# Design review: a minibinder against a GST N-terminal domain-containing protein

The target is a GST N-terminal domain-containing protein from an unclassified Candidatus Omnitrophota bacterium.

Target sequence: MLELFHFEDCPYCQKVRRKLEALDVSYLSHPSPGGSIKREFLNRFMPDLQFPLLVDVEKNIFMFESDDICNYLEKTYAKSK

Starting binder: QELDLSAFLDSGESVDFIVEDYGNRAARLKVFAYLLRELEQFPDYRIEVFSEDENSETWAIEFTRNGKPHVLYVKLKKDGSFSFRMEEKQ

Predicted starting complex, target first:
Amino acid sequence: MLELFHFEDCPYCQKVRRKLEALDVSYLSHPSPGGSIKREFLNRFMPDLQFPLLVDVEKNIFMFESDDICNYLEKTYAKSK
Amino acid sequence: QELDLSAFLDSGESVDFIVEDYGNRAARLKVFAYLLRELEQFPDYRIEVFSEDENSETWAIEFTRNGKPHVLYVKLKKDGSFSFRMEEKQ
Repeated sequence: MLELFHFEDCPYCQKVRRKLEALDVSYLSHPSPGGSIKREFLNRFMPDLQFPLLVDVEKNIFMFESDDICNYLEKTYAKSK
Repeated sequence: QELDLSAFLDSGESVDFIVEDYGNRAARLKVFAYLLRELEQFPDYRIEVFSEDENSETWAIEFTRNGKPHVLYVKLKKDGSFSFRMEEKQ
């Protein structure tokens, strides 16, 4: 299952969300707004956490950086999905 | 895969489940991703800070399973280890 950790007013997250929409790819959304308890919990596991974070546990993917994420999504899902 | 959190949560056991390789960034994210995915099946789950001391912090995740309130404790230690312990509340 593809998963995205993101928040609404993040421009880099928007780039990834738009790529997922263009590729017609479904994913589990993990909203992580600043000030939320979920964000704090994530930060304790990952002190240098960045958003967006793309996760695909089955493929062992844990990816930061919106441009790298978009390139991965295009390579992986473009034609077949 | 290397962590069967789903089987632990289904067991209902109150024993500790310890993960010792969490200095690895990817392994730690993997454990967290599995945890959140499993918790999403319980739509009332809530995460709260339970306690902190000199060597660790403990997070409490409350949810309802089979009509009964449960708490999953996630303990993060300064030495890099973490553990899970689940309790059913009466």

All structures here are computed models, and whether a change helps or hurts binding is likewise a computed prediction that no experiment has checked.

## Trial 1: Leu29Ile + Trp59Met

Should Leu29Ile + Trp59Met be adopted, the target is predicted to be held more weakly than by the parent, the best design so far, which here is the starting binder. The parent is kept. In it, Leu29 on the binder's first helix lies against target Met46, Phe62 and Phe64, while Trp59 on strand 2 covers target Ile37, Glu40, Phe41 and Arg44. The variant's own contacts cannot be read reliably. Methionine is smaller than tryptophan, so lost coverage at 59 may contribute, but the two replacements are not separated.

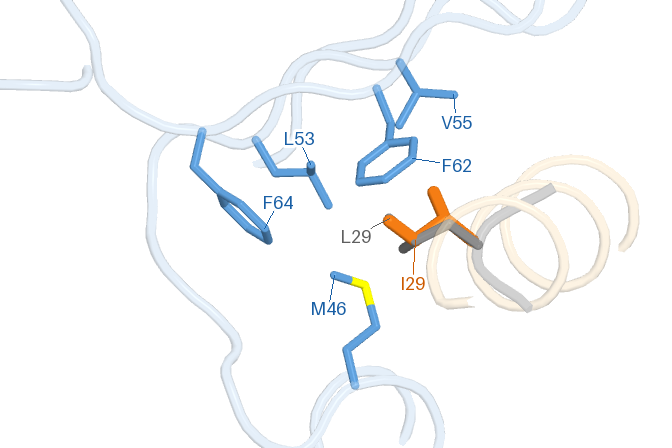
Leu29Ile, with the old side chain in gray, the new one in orange and target residues Met46, Leu53, Val55, Phe62 and Phe64 in blue. The close-ups each come from a single predicted structure, whose polar contacts are dashed; the text follows the consensus of the predictions, so the two can differ.

## Trial 2: Ala33Asp + Leu35Tyr

Given Ala33Asp + Leu35Tyr, the variant is expected to fall far short of the parent in binding the target, and it is set aside. Both positions are on helix 1. Ala33 lightly touches target Glu3, Val55, Val57 and Phe62; Leu35 rests on target Phe41. No trustworthy new contacts are available. Asp33 probably suits its surroundings poorly, since it brings a negative charge close to Glu3 and to nonpolar side chains. How much Tyr35 adds is unknown.

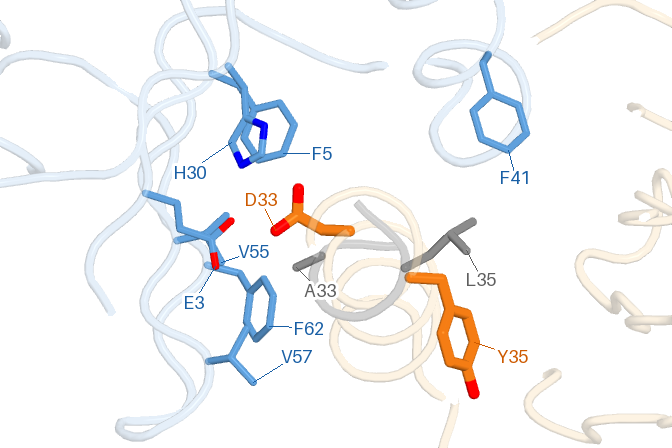
Ala33Asp and Leu35Tyr, with the variant laid onto the parent's pose, near target Glu3, Phe5, His30, Phe41, Val55, Val57 and Phe62.

## Trial 3: Trp59Phe

The complex between the target and the Trp59Phe variant is predicted to bind less tightly than the parent, which stays in place. Trp59, on strand 2, spans target Ile37, Glu40, Phe41 and Arg44. Phenylalanine keeps an aromatic ring but is smaller, so it probably covers less of that patch. The variant's pose is too uncertain to show which contacts go.

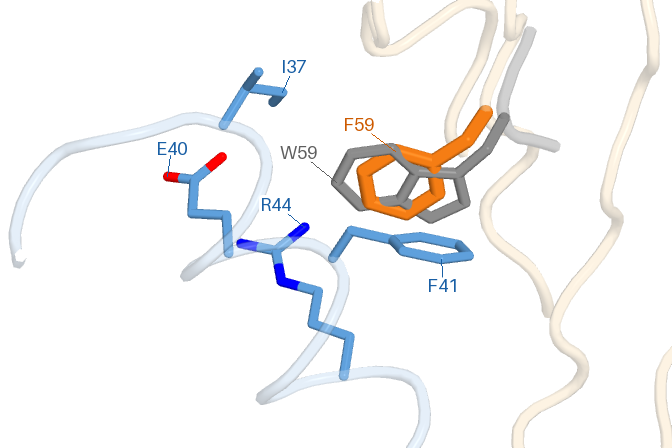
Trp59Phe beside target Ile37, Glu40, Phe41 and Arg44.

## Trial 4: Tyr45Ser

The Tyr45Ser variant probably binds less strongly, by prediction, and the parent is retained. Tyr45 sits in a loop and makes only light contact with target Lys38. Serine removes the aromatic ring and most of the side chain's reach, which may matter, but so slight a contact does not fully explain the loss. The model gives no dependable view of the replacement.

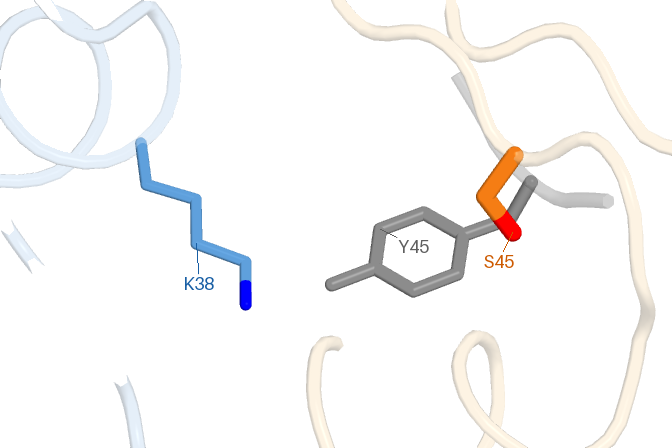
Tyr45Ser beside target Lys38.

## Trial 5: Arg25His + Phe32Trp

In the Arg25His + Phe32Trp variant, recognition of the target is predicted to be far poorer than in the parent, which carries on unchanged. On helix 1, Arg25 forms a salt bridge with target Asp48 and lies along Phe64; Phe32 sits among target Phe5, Leu42 and Phe45. The new contacts are unresolved. Histidine is mostly uncharged at neutral pH, so it is likely a weaker partner for Asp48, while tryptophan is bulkier than phenylalanine. The pair cannot be untangled.

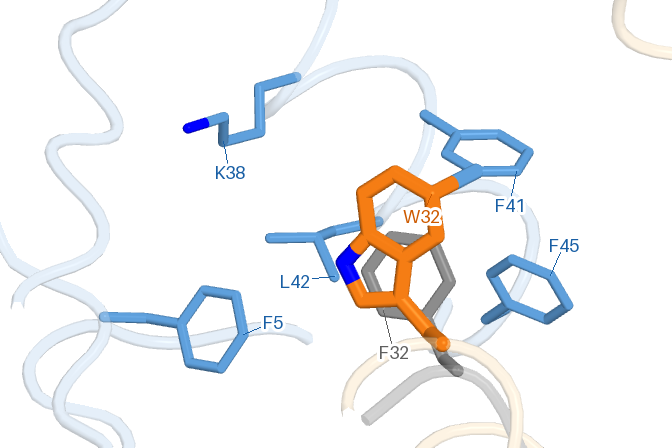
Phe32Trp among target Phe5, Lys38, Phe41, Leu42 and Phe45.

## Trial 6: Arg25Phe + Ala33Trp

The thing to know about Arg25Phe + Ala33Trp is that it is predicted to weaken the interaction with the target; the parent is not replaced. Phe25 cannot form the salt bridge that Arg25 makes with target Asp48, though it could still meet Phe64. Trp33 puts a large ring where alanine only grazes target Glu3, Val55, Val57 and Phe62. Either change could be responsible, and the variant's placement is too unsure to decide.

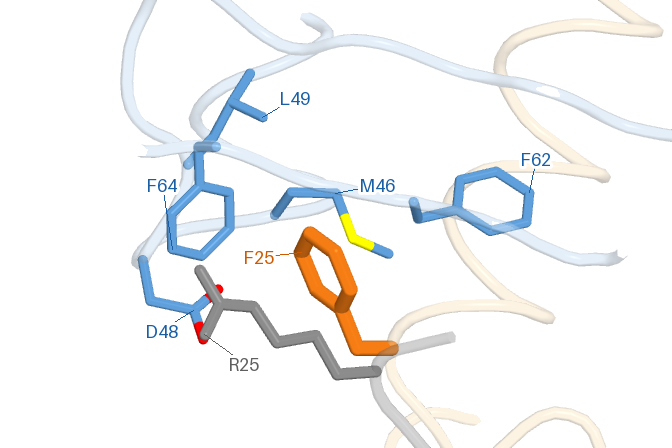
Arg25Phe near target Met46, Asp48, Leu49, Phe62 and Phe64.

## Trial 7: Arg25Val + Tyr45Phe

Should Arg25Val + Tyr45Phe be adopted, the target is predicted to be held more weakly, so the parent remains. Val25 is short and uncharged, and cannot replace Arg25's salt bridge to target Asp48. Phe45 keeps the ring of Tyr45 but loses its hydroxyl, next to target Lys38. The lost charge at 25 is the likelier cause, though this remains an inference from a joint change whose new contacts are unclear.

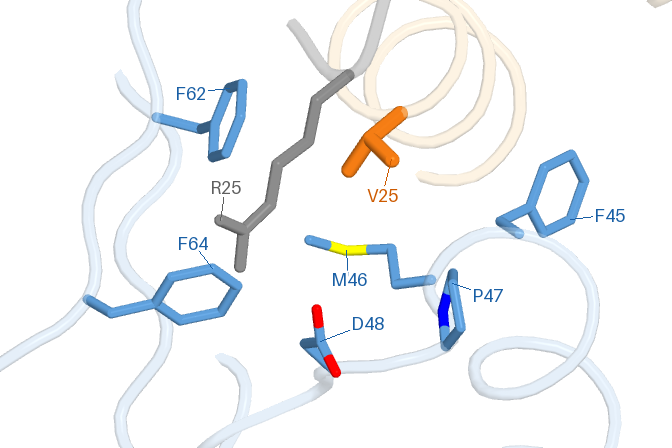
Arg25Val near target Phe45, Met46, Pro47, Asp48, Phe62 and Phe64.

## Trial 8: Arg28Leu + Glu48Ser

Given Arg28Leu + Glu48Ser, the variant is expected to fall short of the parent in binding the target, and it goes no further. Arg28, on helix 1, lies along target Met46; Glu48, on strand 1, has a minor contact with target Ile37. Leucine is nonpolar, as Met46 is, but shorter than arginine, so reduced reach is a possible reason. No reliable pose shows whether either contact survives.

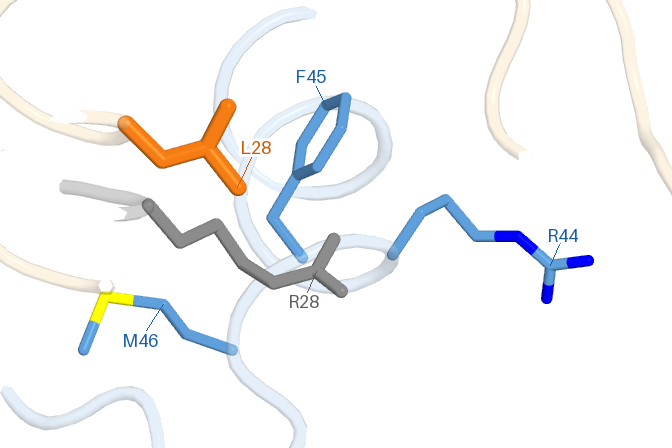
Arg28Leu near target Arg44, Phe45 and Met46.

## Trial 9: Arg28Tyr + Tyr45His

The complex between the target and the Arg28Tyr + Tyr45His variant is predicted to bind far less tightly than the parent, which is kept. Tyr28 exchanges a long, flexible, charged side chain beside target Met46 for a rigid aromatic one. His45 replaces the larger Tyr45 near target Lys38. The poorer fit may lie at 28, but the new contacts are indistinct and the effects stay combined.

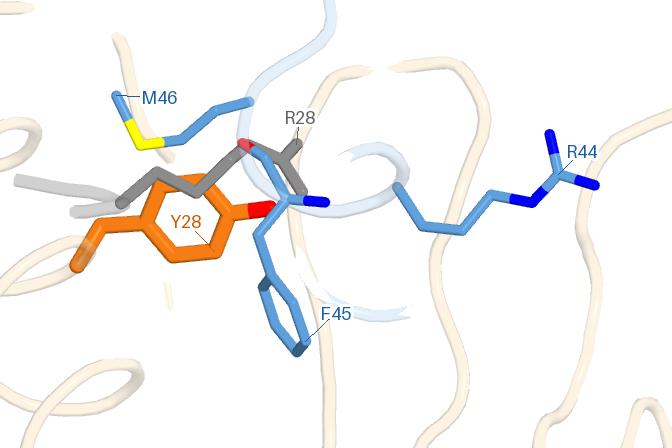
Arg28Tyr near target Arg44, Phe45 and Met46.

## Trial 10: Arg25Val + Arg28Tyr

The Arg25Val + Arg28Tyr variant probably binds far less strongly, by prediction, and the parent holds its place. Two positive charges leave the same face of helix 1. Arg25 had paired with target Asp48 and lain along Phe64; Arg28 had covered Met46. Losing the charge opposite Asp48 is a plausible part of the damage, but the variant's contacts cannot be trusted and neither replacement is isolated.

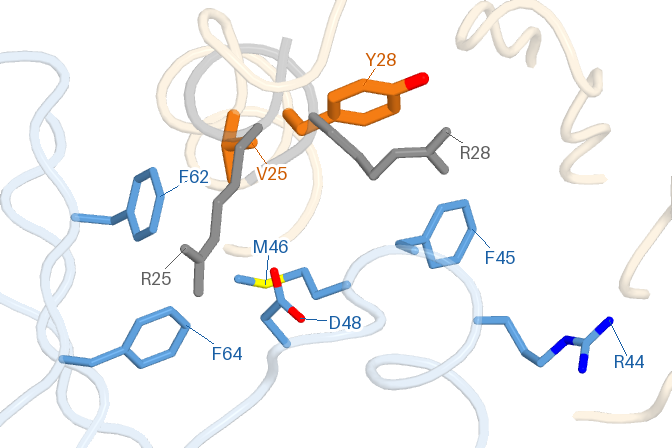
Arg25Val and Arg28Tyr near target Arg44, Phe45, Met46, Asp48, Phe62 and Phe64.

## Trial 11: Ile47Val

In the Ile47Val variant, recognition of the target is predicted to be poorer than in the parent, which is retained. Ile47, on strand 1, rests against target Ile37 and Phe41. Valine is equally nonpolar but one carbon smaller, so it probably fills this greasy contact less well. The model does not settle where the new side chain lies.

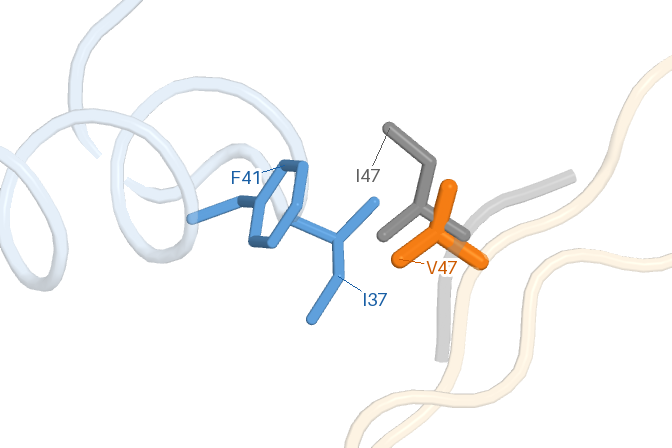
Ile47Val, with the variant laid onto the parent's pose, beside target Ile37 and Phe41.

## Trial 12: Arg28Val

The thing to know about Arg28Val is that it is predicted to weaken the interaction with the target greatly, and the parent is unchanged. This replacement stands alone, so the loss belongs to position 28. Valine is much shorter than arginine and uncharged, and probably cannot cover target Met46 as Arg28 does. The variant's actual contacts remain uncertain.

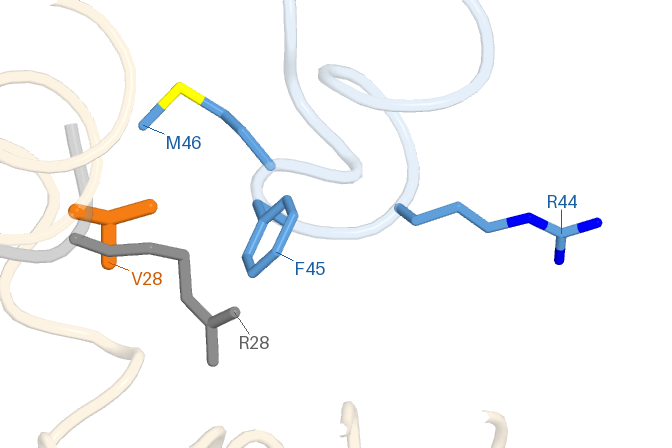
Arg28Val near target Arg44, Phe45 and Met46.

## Trial 13: Ile61Phe

Should Ile61Phe be adopted, the target is predicted to be held about equally tightly; the parent is kept. On strand 2, Phe61 still rests on target Phe41, as Ile61 does. Elsewhere, binder Glu40 gains a hydrogen bond to target His30, while binder Ile47 loses its contact with Phe41. These shifts may offset each other, since both side chains at 61 are large and nonpolar.

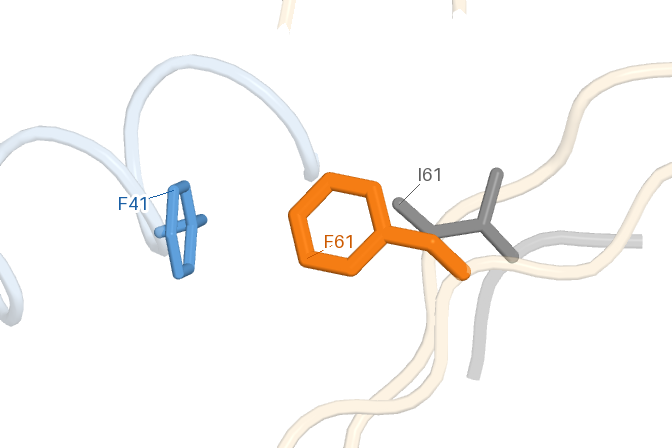
Ile61Phe beside target Phe41.

## Trial 14: Ala33Gly + Arg37Met

Given Ala33Gly + Arg37Met, the variant is expected to fall short of the parent in binding the target, and it is not carried forward. Arg37, on helix 1, forms salt bridges with target Glu3 and Glu58. Methionine has no charge to offer them, the likeliest reason for the loss. Gly33 also removes a small side chain near target Val55 and Phe62, and its share is unknown. The new pose is not dependable.

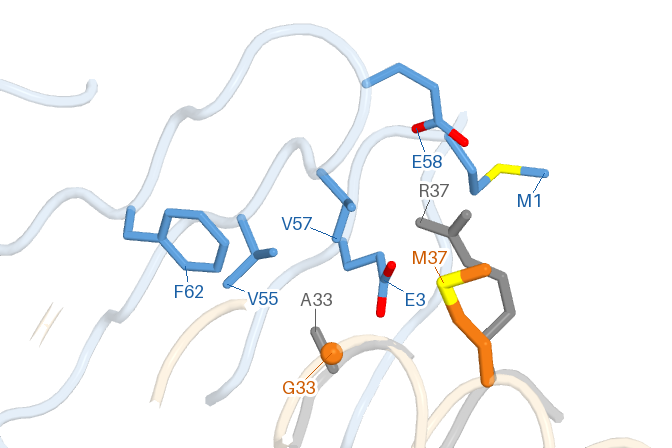
Arg37Met and Ala33Gly, with the variant laid onto the parent's pose, near target Met1, Glu3, Val55, Val57, Glu58 and Phe62.

## Trial 15: Leu36Met

The complex between the target and the Leu36Met variant is predicted to bind far more tightly than the parent, and Leu36Met becomes the new parent. On helix 1, Leu36 touches target Phe5; Met36 keeps that contact and adds Leu42. Nearby, binder Phe32 gains target Met46 and binder Leu35 gains Phe45. Methionine's longer, flexible, nonpolar side chain probably suits this greasy surface.

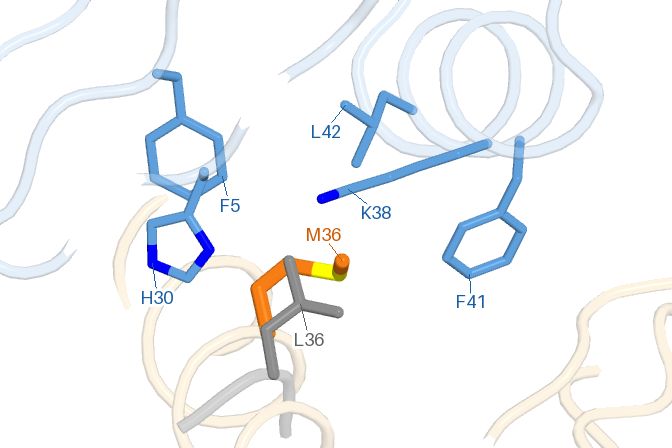
Leu36Met near target Phe5, His30, Lys38, Phe41 and Leu42.

## Trial 16: Leu29Ala + Phe32Leu

The Leu29Ala + Phe32Leu variant probably binds more strongly, by prediction, and becomes the parent, with Met36 retained. Ala29 keeps target Met46 and Phe62 but gives up Phe64. Leu32 leaves Phe5, keeps Leu42, Phe45 and Met46, and gains Leu49. Arg25 adds hydrogen bonds to the backbone of Asp48 and to Gln50, while Arg37 loses its salt bridge to Glu58. The smaller side chains may let the helix settle better, but the gain belongs to the pair.

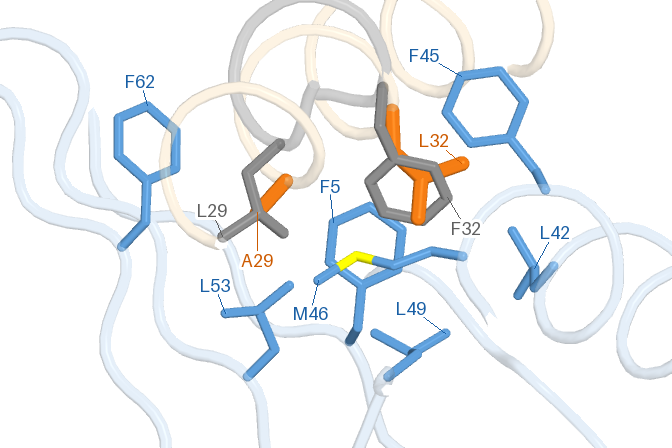
Phe32Leu and Leu29Ala near target Phe5, Leu42, Phe45, Met46, Leu49, Leu53 and Phe62.

## Trial 17: Lys30Met + Met36Glu

In the Lys30Met + Met36Glu variant, recognition of the target is predicted to be far poorer than in the parent, which stays. Met30 exchanges Lys30's contact with target Phe62 for Val55, Val57, Asn60 and Ile61. Glu36 gains a salt bridge to Lys38 but loses Phe41 and Leu42, and Arg25 loses its hydrogen bonds to Asp48 and Gln50. A charged side chain probably fits the nonpolar site at 36 poorly, though Met30 is not ruled out.

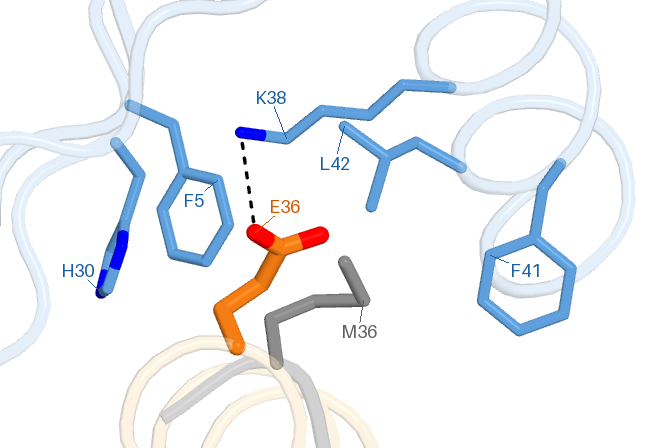
Met36Glu near target Phe5, His30, Lys38, Phe41 and Leu42.

## Trial 18: Met86Leu + Lys89Val

The thing to know about Met86Leu + Lys89Val is that it is predicted to leave the interaction with the target about the same; the parent is kept. Met86 on strand 4 and Lys89 in the tail have no lasting contact with the target, and neither do their replacements. That distance probably explains the small effect.

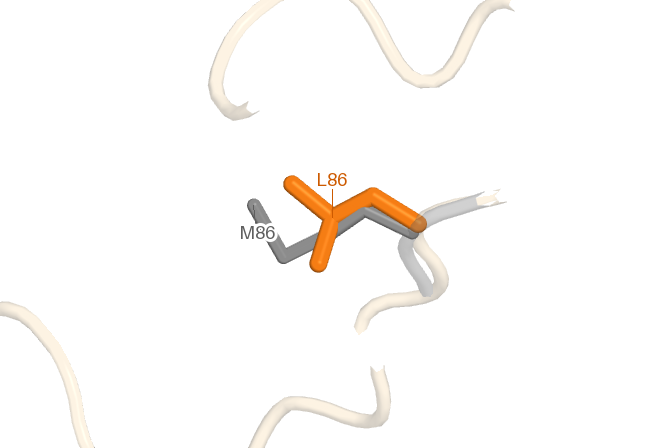
Met86Leu, with no target residue close enough to be drawn.

## Trial 19: Arg25Pro + Glu88Val

Should Arg25Pro + Glu88Val be adopted, the target is predicted to be held more weakly, and the parent stands. Arg25 pairs with target Asp48, hydrogen-bonds to Gln50 and lies along Met46 and Phe64. Pro25 keeps only faint contact with Met46 and Asp48. Proline has neither the charge nor the reach to replace arginine, the probable cause, since residue 88 touches no target residue before or after.

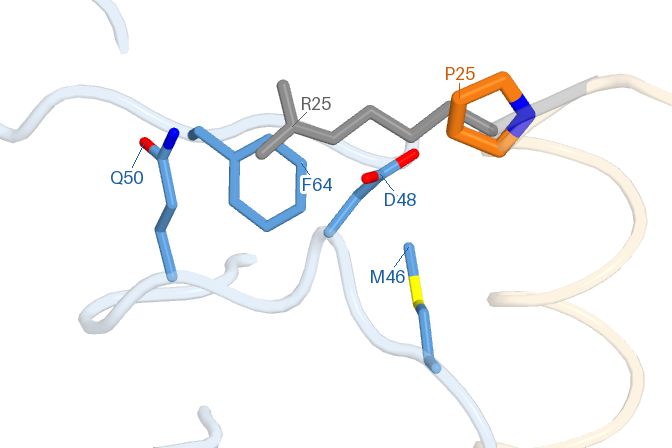
Arg25Pro near target Met46, Asp48, Gln50 and Phe64.

The best design overall is the starting binder with Leu29Ala + Phe32Leu + Leu36Met, predicted to bind far more strongly than the start.

Final design: QELDLSAFLDSGESVDFIVEDYGNRAARAKVLAYLMRELEQFPDYRIEVFSEDENSETWAIEFTRNGKPHVLYVKLKKDGSFSFRMEEKQ

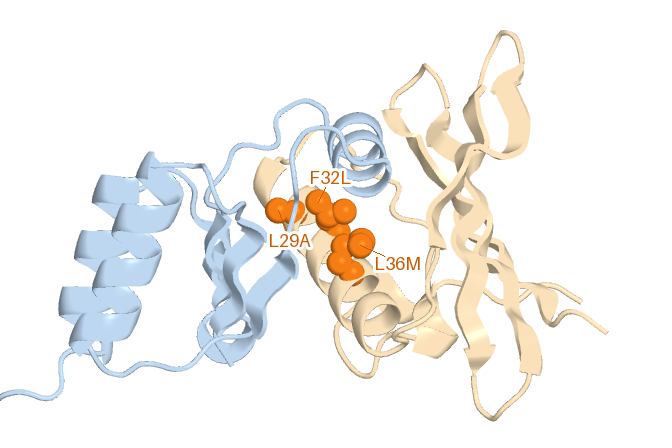
The whole final complex, with the target in pale blue, the binder in pale orange and the side chains that differ from the start as orange spheres.

## What this target wants from a binder

The predictions favor a helix laid over the target's nonpolar surface, with charged side chains at its edges. At 36, facing target Phe5, Phe41 and Leu42, they favor a flexible nonpolar side chain: methionine clearly beats leucine, and glutamate does badly in a joint change. At 29 and 32, alanine and leucine do well together, though neither has been tested alone.

Arginine is favored at 25, opposite target Asp48. Histidine, phenylalanine, valine and proline all accompany losses there, but always beside a second replacement. Arginine is also favored at 28, where valine alone costs a great deal, and probably at 37, facing target Glu3.

On the strands, the predictions favor tryptophan at 59 and isoleucine at 47, both against target Ile37 and Phe41; trimming either one alone weakens binding. Position 61 tolerates isoleucine or phenylalanine. Tyrosine is preferred to serine at 45, for reasons the contacts leave partly open.

What to avoid, on this evidence, is shortening the side chains at 28, 47 and 59, placing a negative charge in the nonpolar patch, and giving up the arginines that face target acids. Changes at 33 also accompany losses, but none is isolated.